Designing a minibinder against a Wolbachia DUF1016 protein

The target is a DUF1016 N-terminal domain-containing protein from an unclassified Wolbachia, and this sequence may be just one domain of it: MDIATSLLGDISNLIDRAKNHLATHFNSTLVLLNWEIGFRIDQDILKHKRADYGKRIISQLAKELQIKYGRGFDRASLFRMVQFSKFFPDQEIVATLSQQLSWSHFVEIITISDDLKRSYYLEMCRIELAIFS

The site is mostly helical, a long run of aliphatic and aromatic side chains with charged residues among them. The binder starts as 77 residues forming two helices joined by a loop: NEELIEILKEFEEYLDRMIKKIEELIDIAKGMDDDGNPEVWDKIIKGFEKLLKQAKRLKKIVKKMRKELEEIEKKNQ

Predicted structure:
Amino acid sequence: MDIATSLLGDISNLIDRAKNHLATHFNSTLVLLNWEIGFRIDQDILKHKRADYGKRIISQLAKELQIKYGRGFDRASLFRMVQFSKFFPDQEIVATLSQQLSWSHFVEIITISDDLKRSYYLEMCRIELAIFS
Amino acid sequence: NEELIEILKEFEEYLDRMIKKIEELIDIAKGMDDDGNPEVWDKIIKGFEKLLKQAKRLKKIVKKMRKELEEIEKKNQ
């Protein structure tokens, strides 16, 4: 029996488990961050009700974030975060779902305009993740 | 062996990218943590800070393993 082959298998398994642990917690926390960003933008913008003023504020925010942190915070992404917080107003439900669904799953869900199709897609995603858990 | 060393190098690079991204997200969260829902922002920041500690600790371990394997490979070659 080759010790190098057994060690390779053990280390590869450790790396896979570590990546999975980090990715799950990263995705869960990222979803919560994006929800809160969207919620805060919605509260600040909806409260004022001036669409042109709100668009300038969101555009300025996106520009500043994009310069500092890259394309993940462009104007389109910020509006998607706003949509997300409005579609899922209960933060506890988001926290639970984010343990099973990534941000990209949520983005796909919120772009579905038909409420019934969106609910069906969400349930299919949850079932698929539960089967592979 | 060289295959395992390369796998560890690639994992170190993955961890470096994750650490950088987490640090950026912590900065964003702290910049927004000045009103509204302080308990929710604290939860997000602490979540990323825990991940940052875990990723940094894991990087140290992986780097040590890679260097030990490189020394063994050098002695055998």

Every structure and effect on binding described here is computed, by predicting the complex and scoring its interface, rather than measured.

We begin with M32F in the binder's loop, where methionine rests on target Ile37 and makes a backbone hydrogen bond to target Arg40. By the score the variant is level with the start, so Met32 stays. The ring lies against both target residues and binder Trp41 picks up Ile37, but the hydrogen bond goes, perhaps an even trade.

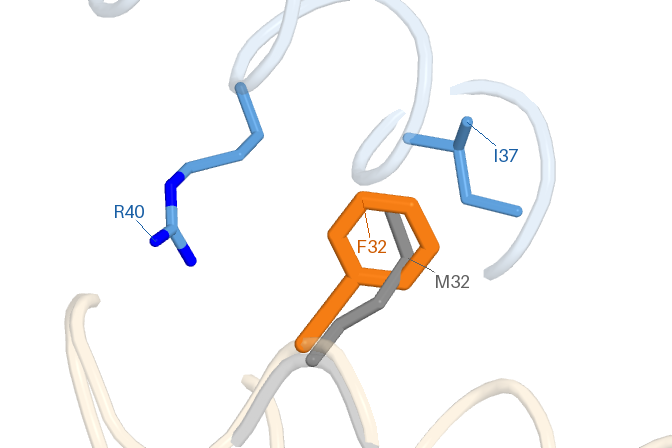
M32F beside target Ile37 and Arg40, with the old side chain gray, the new one orange and target residues blue. The close-ups each come from a single predicted structure, whose polar contacts are dashed; the text counts only contacts that most of the models share.

D27E lengthens an acid in the binder's first helix that leans on target Tyr69. The score hardly moves, and the substitution is dropped. Glutamate only grazes the tyrosine and binder Glu24 loses touch with it, suggesting that packing by these acids contributes little.

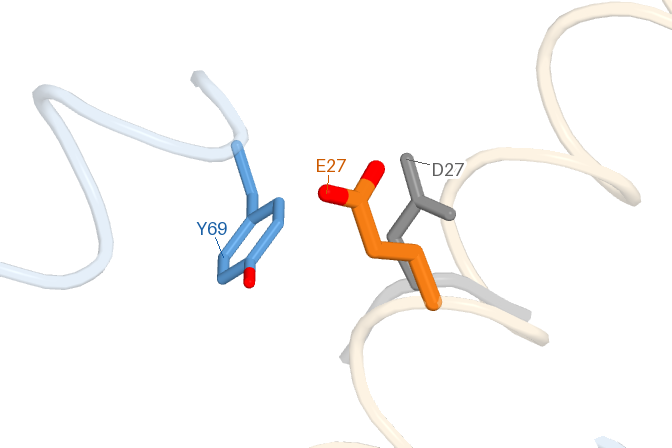
D27E next to target Tyr69.

One residue along, I28L alters a side chain lying against target Tyr69 and Phe73. This variant is far superior by the score and becomes the running best. Leucine keeps the same partners, while binder Lys21 gains a hydrogen bond to the Tyr69 backbone and binder Asp27 now meets that tyrosine through a hydrogen bond rather than packing. Leucine branches farther from the backbone and favors a helix more than isoleucine does, so it may seat this segment better against the aromatic rings.

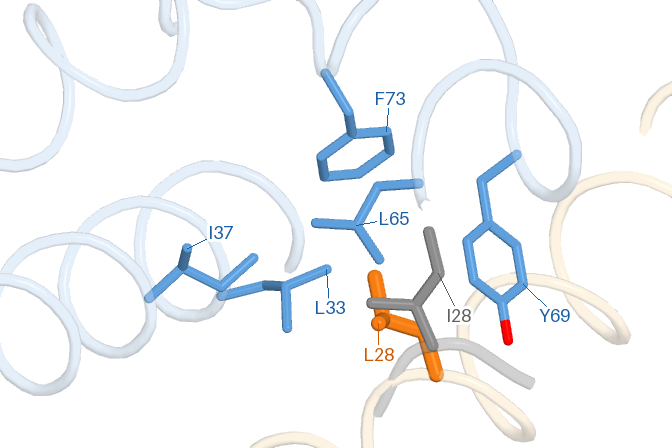
I28L among target Leu33, Ile37, Leu65, Tyr69 and Phe73.

E24P+D27L+L51M replaces the acids touching target Tyr69, plus a second-helix leucine that meets target Leu22, His25 and Phe26. It scores on a par with the running best and is set aside. Proline still touches Tyr69, the new leucine hardly does, and methionine exchanges target Leu22 for Thr29. Binder Lys21 loses its hydrogen bond without evident cost, so that bond alone probably does not explain the gain from I28L.

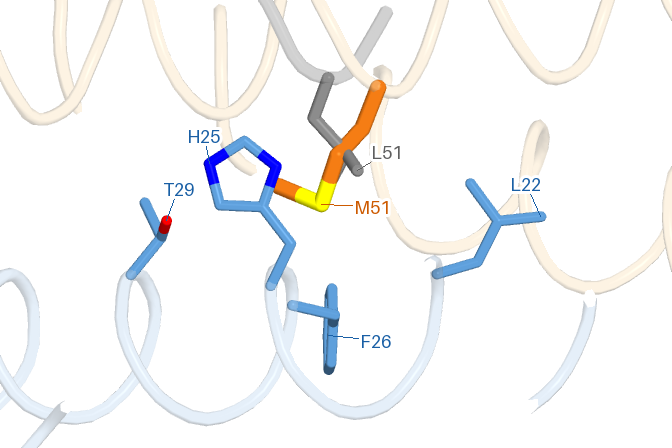
L51M with target Leu22, His25, Phe26 and Thr29.

L25S puts a small polar residue where a first-helix leucine contacts target Phe26 and Phe73. The score is essentially unchanged, and Leu25 is retained. Serine only brushes the target, but binder Met18 reaches target Phe26 and binder Leu28 reaches target Leu33, which may compensate.

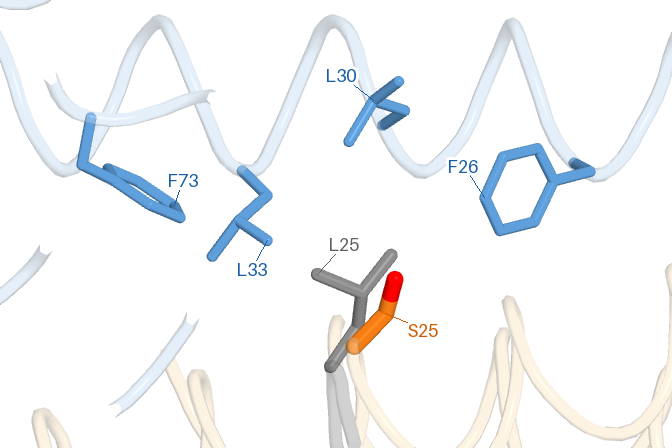
L25S facing target Phe26, Leu30, Leu33 and Phe73.

Early in the second helix, V40Y enlarges a valine that sits against target Glu36. Neither superior nor inferior by the score, it is not kept. Tyrosine lies on target Gln91 instead, and binder Asn37 loses its hydrogen bond to Glu36. There seems to be room here for a ring, but no net reward.

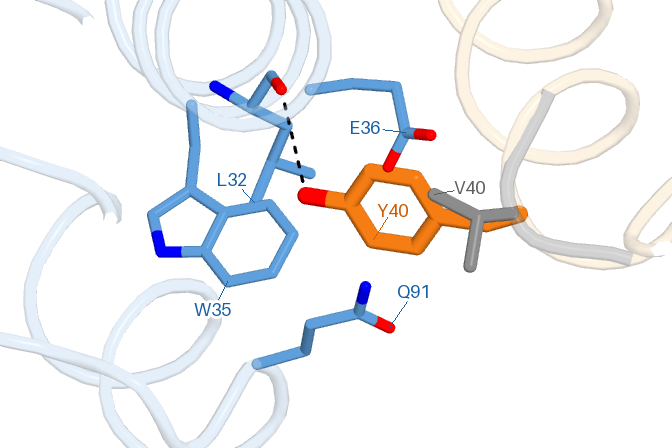
V40Y near target Leu32, Trp35, Glu36 and Gln91.

F11Y+K21E+D27E spans the first helix. Binder Phe11 lies on target Ile15 and Lys19, binder Lys21 on target Phe26, and both Lys21 and binder Asp27 hydrogen-bond to target Tyr69. The variant is far inferior by the score and is discarded. Its placement is too uncertain to read contacts from. D27E was harmless in the starting design, so suspicion falls on the added hydroxyl or on the charge reversal, which removes a hydrogen-bond donor.

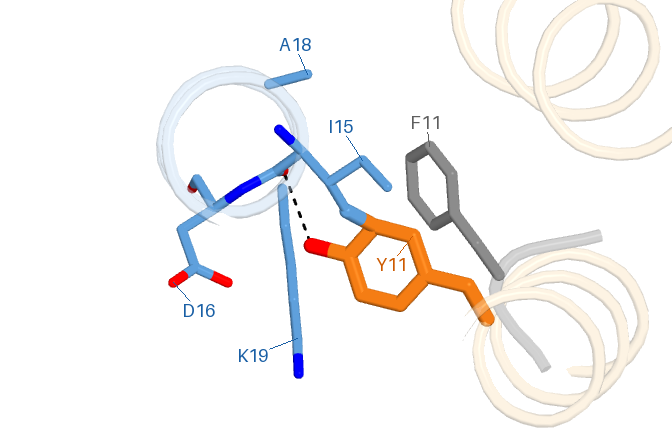
F11Y with target Ile15, Asp16, Ala18 and Lys19.

F11Y+M32G+F48R combines that same tyrosine with changes to the loop methionine on target Ile37 and Arg40, and to the second-helix phenylalanine on target Phe26, Thr29 and Leu33. By the score it is far inferior, and it is rejected. No reliable complex emerges. Arginine on a largely nonpolar patch is a plausible cause, although glycine may loosen the loop and F11Y remains a suspect.

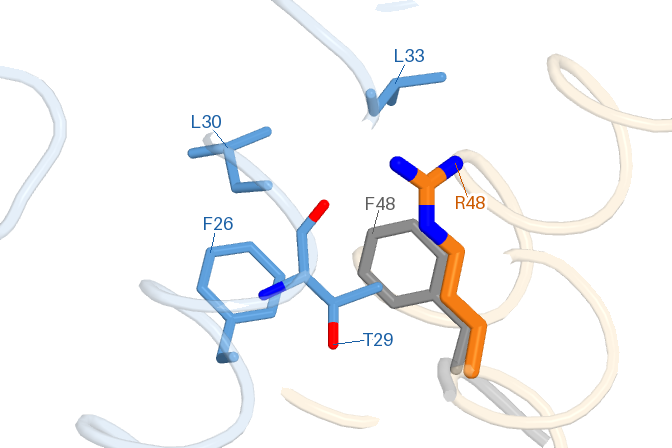
F48R, laid onto the earlier design's pose, with target Phe26, Thr29, Leu30 and Leu33.

In Y14Q+M18I+W41G, the outgoing tyrosine touches target Lys19, the methionine target Leu22, and the tryptophan target Leu33 and Glu36. The score puts this variant far below the running best, which stands. Glutamine hydrogen-bonds to Lys19 and isoleucine meets target Phe26, but glycine makes no lasting contact, and the binder's N-terminal end loses some packing. Shedding aromatic surface and putting glycine in the second helix could both hurt.

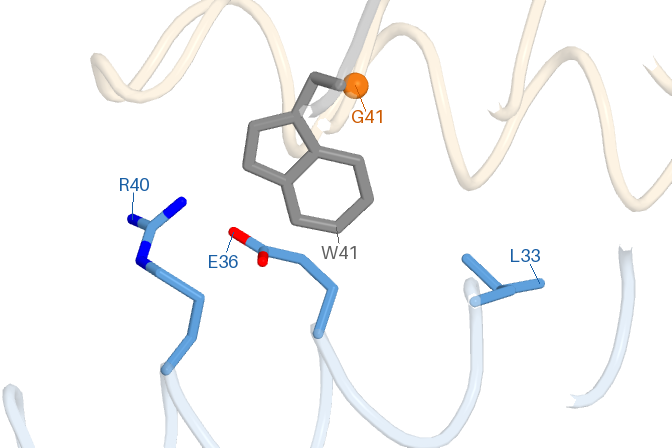
W41G opposite target Leu33, Glu36 and Arg40.

Y14W+D33G+D35K enlarges the tyrosine on target Lys19 and replaces two loop aspartates that have no stable partner in the running best. It proves superior by the score, and all three substitutions carry forward. Tryptophan spans target Lys19 and Leu22, binder Met18 shifts to target Phe26, and the new loop residues merely skim target Arg40. The broader ring probably covers more nonpolar surface, but the loop's altered charge and flexibility may also matter.

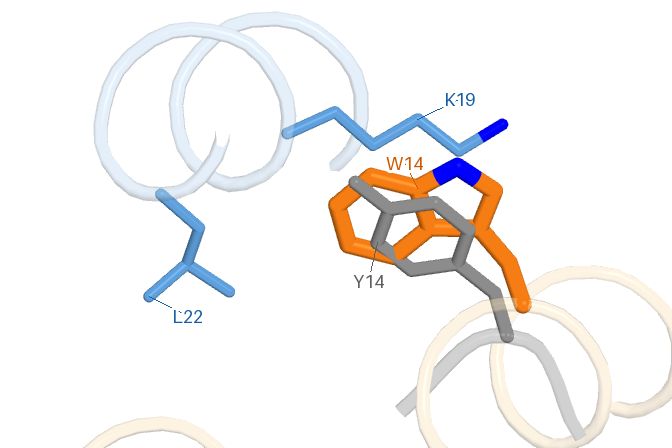
Y14W alongside target Lys19 and Leu22.

I22M+D27N+L51F changes an isoleucine on target Phe26, the aspartate bonded to target Tyr69, and the leucine on target Leu22, His25 and Phe26. The result is far inferior by the score and goes no further. The binder cannot be placed with confidence. Since its positions 22 and 51 approach Phe26 from different helices, reshaping both may crowd that ring.

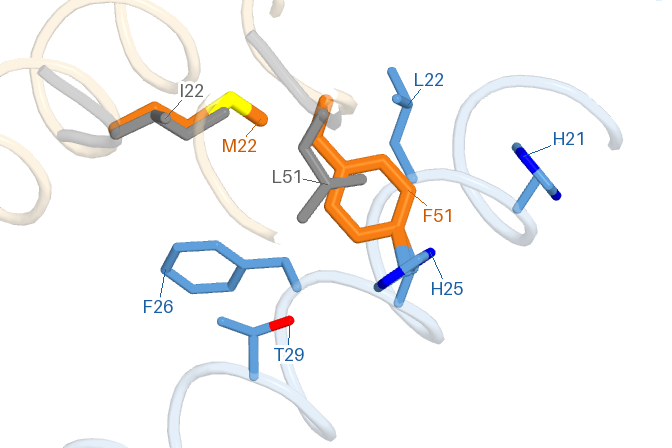
L51F and I22M around target His21, Leu22, His25, Phe26 and Thr29.

Near the binder's N-terminus, E3R+L4P+F11V replaces a glutamate on target Leu8, a leucine on target Leu8 and Ile11, and the phenylalanine on target Ile15 and Lys19. Far inferior by the score, it leaves the running best in place. Arginine finds no steady partner, proline keeps only Leu8, and valine only Ile15. Thinner packing and a proline in the helix likely outweigh new contacts from binder Leu58 and Met65.

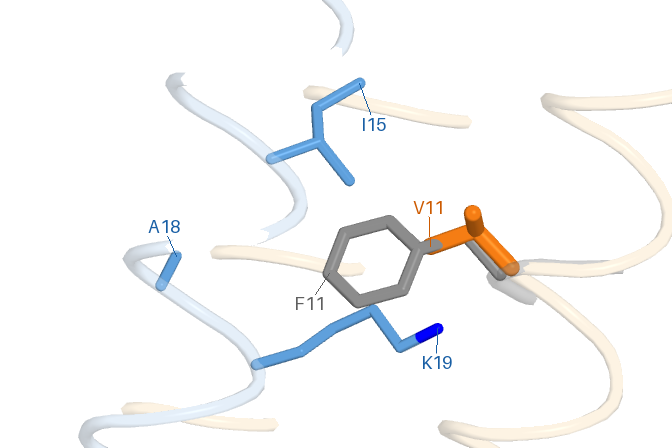
F11V beside target Ile15, Ala18 and Lys19.

E24T shortens and neutralizes the glutamate against target Tyr69. The score is about the same, so Glu24 remains. Threonine keeps that contact and binder Leu28 adds target Leu33, so the charge here appears dispensable.

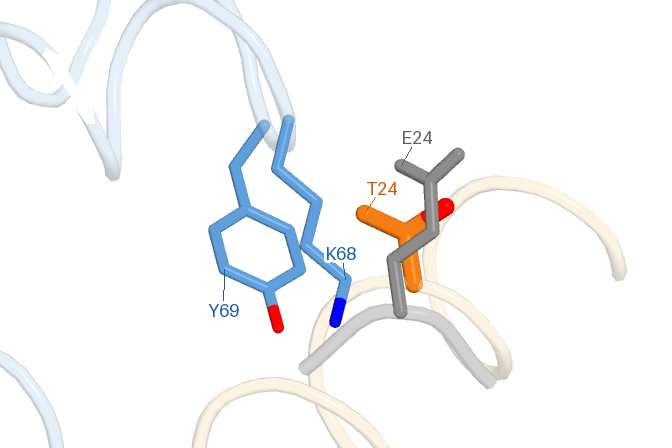
E24T near target Lys68 and Tyr69.

K35E reverses the charge of the loop lysine at the fringe of target Arg40. The two designs are comparable by the score, and lysine stays. One might expect a salt bridge, but glutamate also scarcely reaches the arginine, which may be why its charge matters so little.

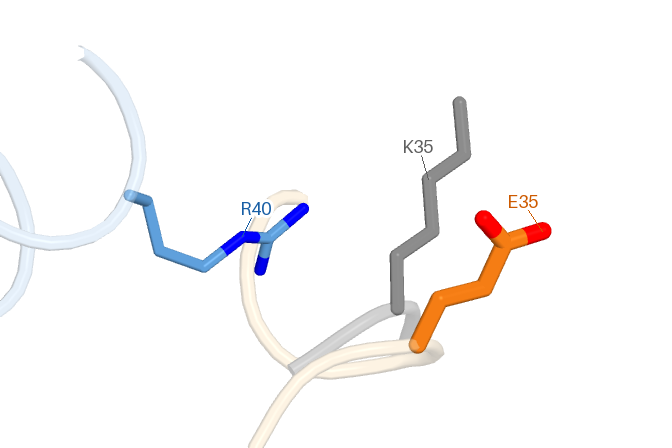
K35E with target Arg40.

E24T+V40L+G47N repeats the threonine by target Tyr69 and changes the valine on target Glu36 and a second-helix glycine just within reach of target Thr29. This scores level with the running best and is not adopted. Threonine holds Tyr69, leucine adds target Trp35, and asparagine settles on Thr29, while binder Asp27 loses its hydrogen bond. The extra packing brings no evident benefit.

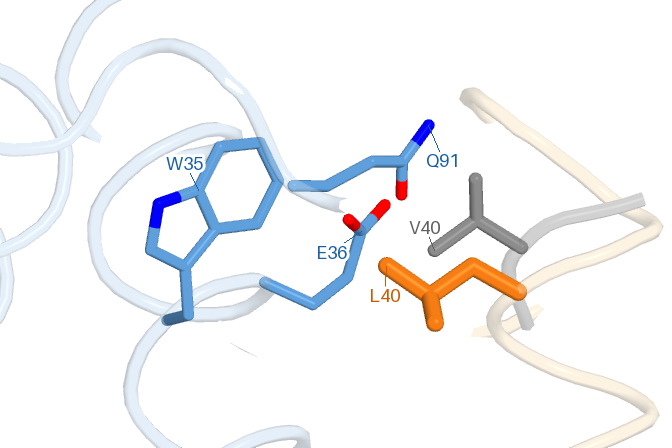
V40L among target Trp35, Glu36 and Gln91.

L4M+A29F+I44M alters the leucine on target Leu8 and Ile11, a first-helix alanine grazing target Leu33, and a second-helix isoleucine on target Leu32, Leu33 and Glu36. By the score this one is far inferior, and it is dropped. There is no trustworthy arrangement to inspect, but a ring in place of a methyl group could overfill the space by Leu33, especially with the isoleucine also reshaped.

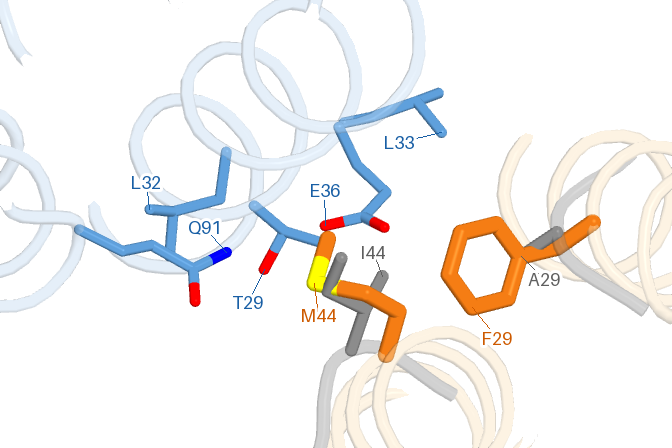
I44M and A29F with target Thr29, Leu32, Leu33, Glu36 and Gln91.

L28V+V40N+Q54W replaces the leucine on target Tyr69 and Phe73, the valine on target Glu36, and a second-helix glutamine lightly touching target His21 and Leu22. The score shows no real difference, and none is kept. Valine holds both rings, asparagine hydrogen-bonds to Glu36, and tryptophan lies on His21 and Leu22. Valine branches like the original isoleucine, so those additions may be masking a cost at position 28.

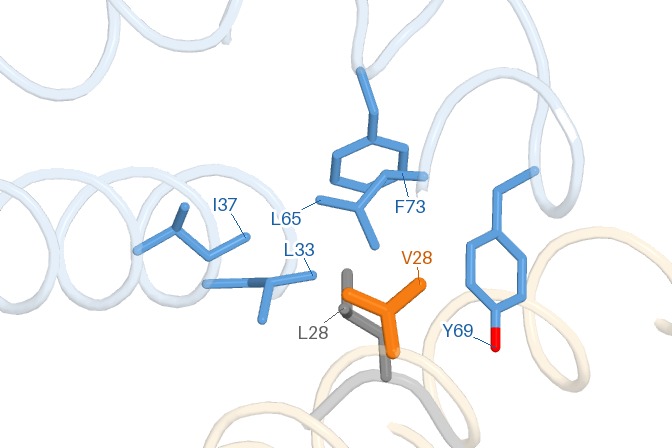
L28V facing target Leu33, Ile37, Leu65, Tyr69 and Phe73.

K21R+W41K+K43R exchanges a lysine on each helix, neither now in steady contact with the target, and the tryptophan on target Leu33 and Glu36. The variant is superior by the score and becomes the running best. Binder Arg21 lies on target Phe26 and hydrogen-bonds to the backbone of target Tyr69 and Arg71. Binder Arg43 rests on target Leu32 and forms a salt bridge with target Glu92, whereas binder Lys41 only brushes target Arg40. The loop's backbone bond to Arg40 passes from binder Met32 to Gly33. Arginine's reach and hydrogen-bonding capacity plausibly outweigh the lost tryptophan packing, though no substitution is isolated.

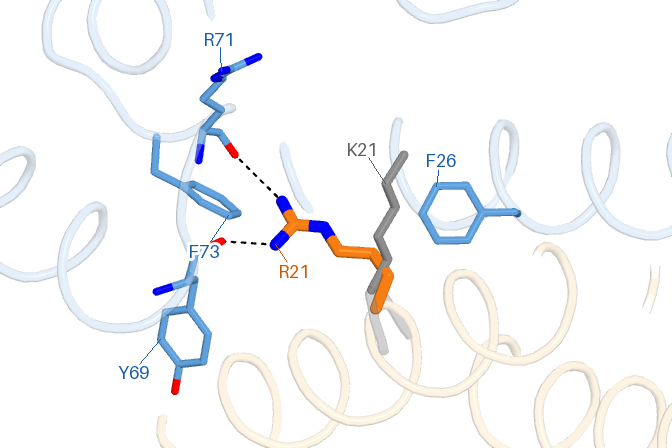
K21R with target Phe26, Tyr69, Arg71 and Phe73.

That variant is the overall best, far superior to the start by the score and with a confidently predicted interface. It carries Y14W+K21R+I28L+D33G+D35K+W41K+K43R: NEELIEILKEFEEWLDRMIKRIEELIDLAKGMGDKGNPEVKDRIIKGFEKLLKQAKRLKKIVKKMRKELEEIEKKNQ

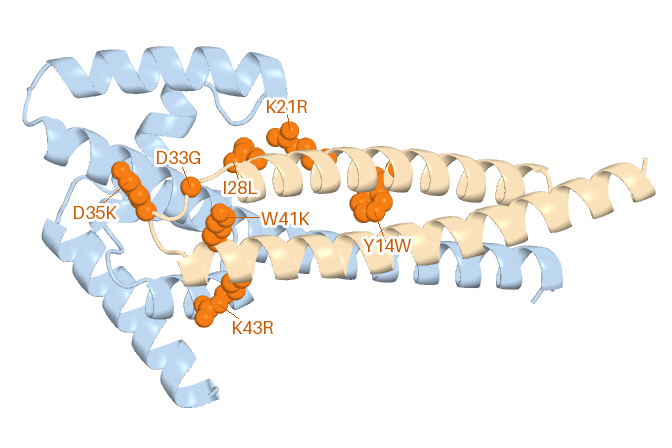
The final complex, with the target pale blue, the binder pale orange and side chains that differ from the start as orange spheres.

The predictions favor a long hydrophobic face with closely fitted side chains. On the first helix, binder Leu4, Ile7 and Phe11 follow the target from Leu7 to Lys19, and a large aromatic at position 14 extends the cover to target Leu22. Binder Met18, Ile22, Phe48 and Leu51 surround target Phe26, while binder Ile44 covers target Leu32 and Leu33. The clearest single preference is leucine over isoleucine at binder position 28, against target Tyr69 and Phe73. Arginines at binder positions 21 and 43, reaching the target's backbone and Glu92 respectively, are favored as part of a combination. Binder positions 24, 25, 27, 32, 35 and 40 tolerate at least some change.

What to avoid is less certain, because every large loss involves several substitutions. The predictions argue against combinations that disturb binder Leu4 and Phe11, put a charge at 48, strip the aromatics from both 14 and 41, or force rings into 29 or 51 while reshaping nearby hydrophobic residues.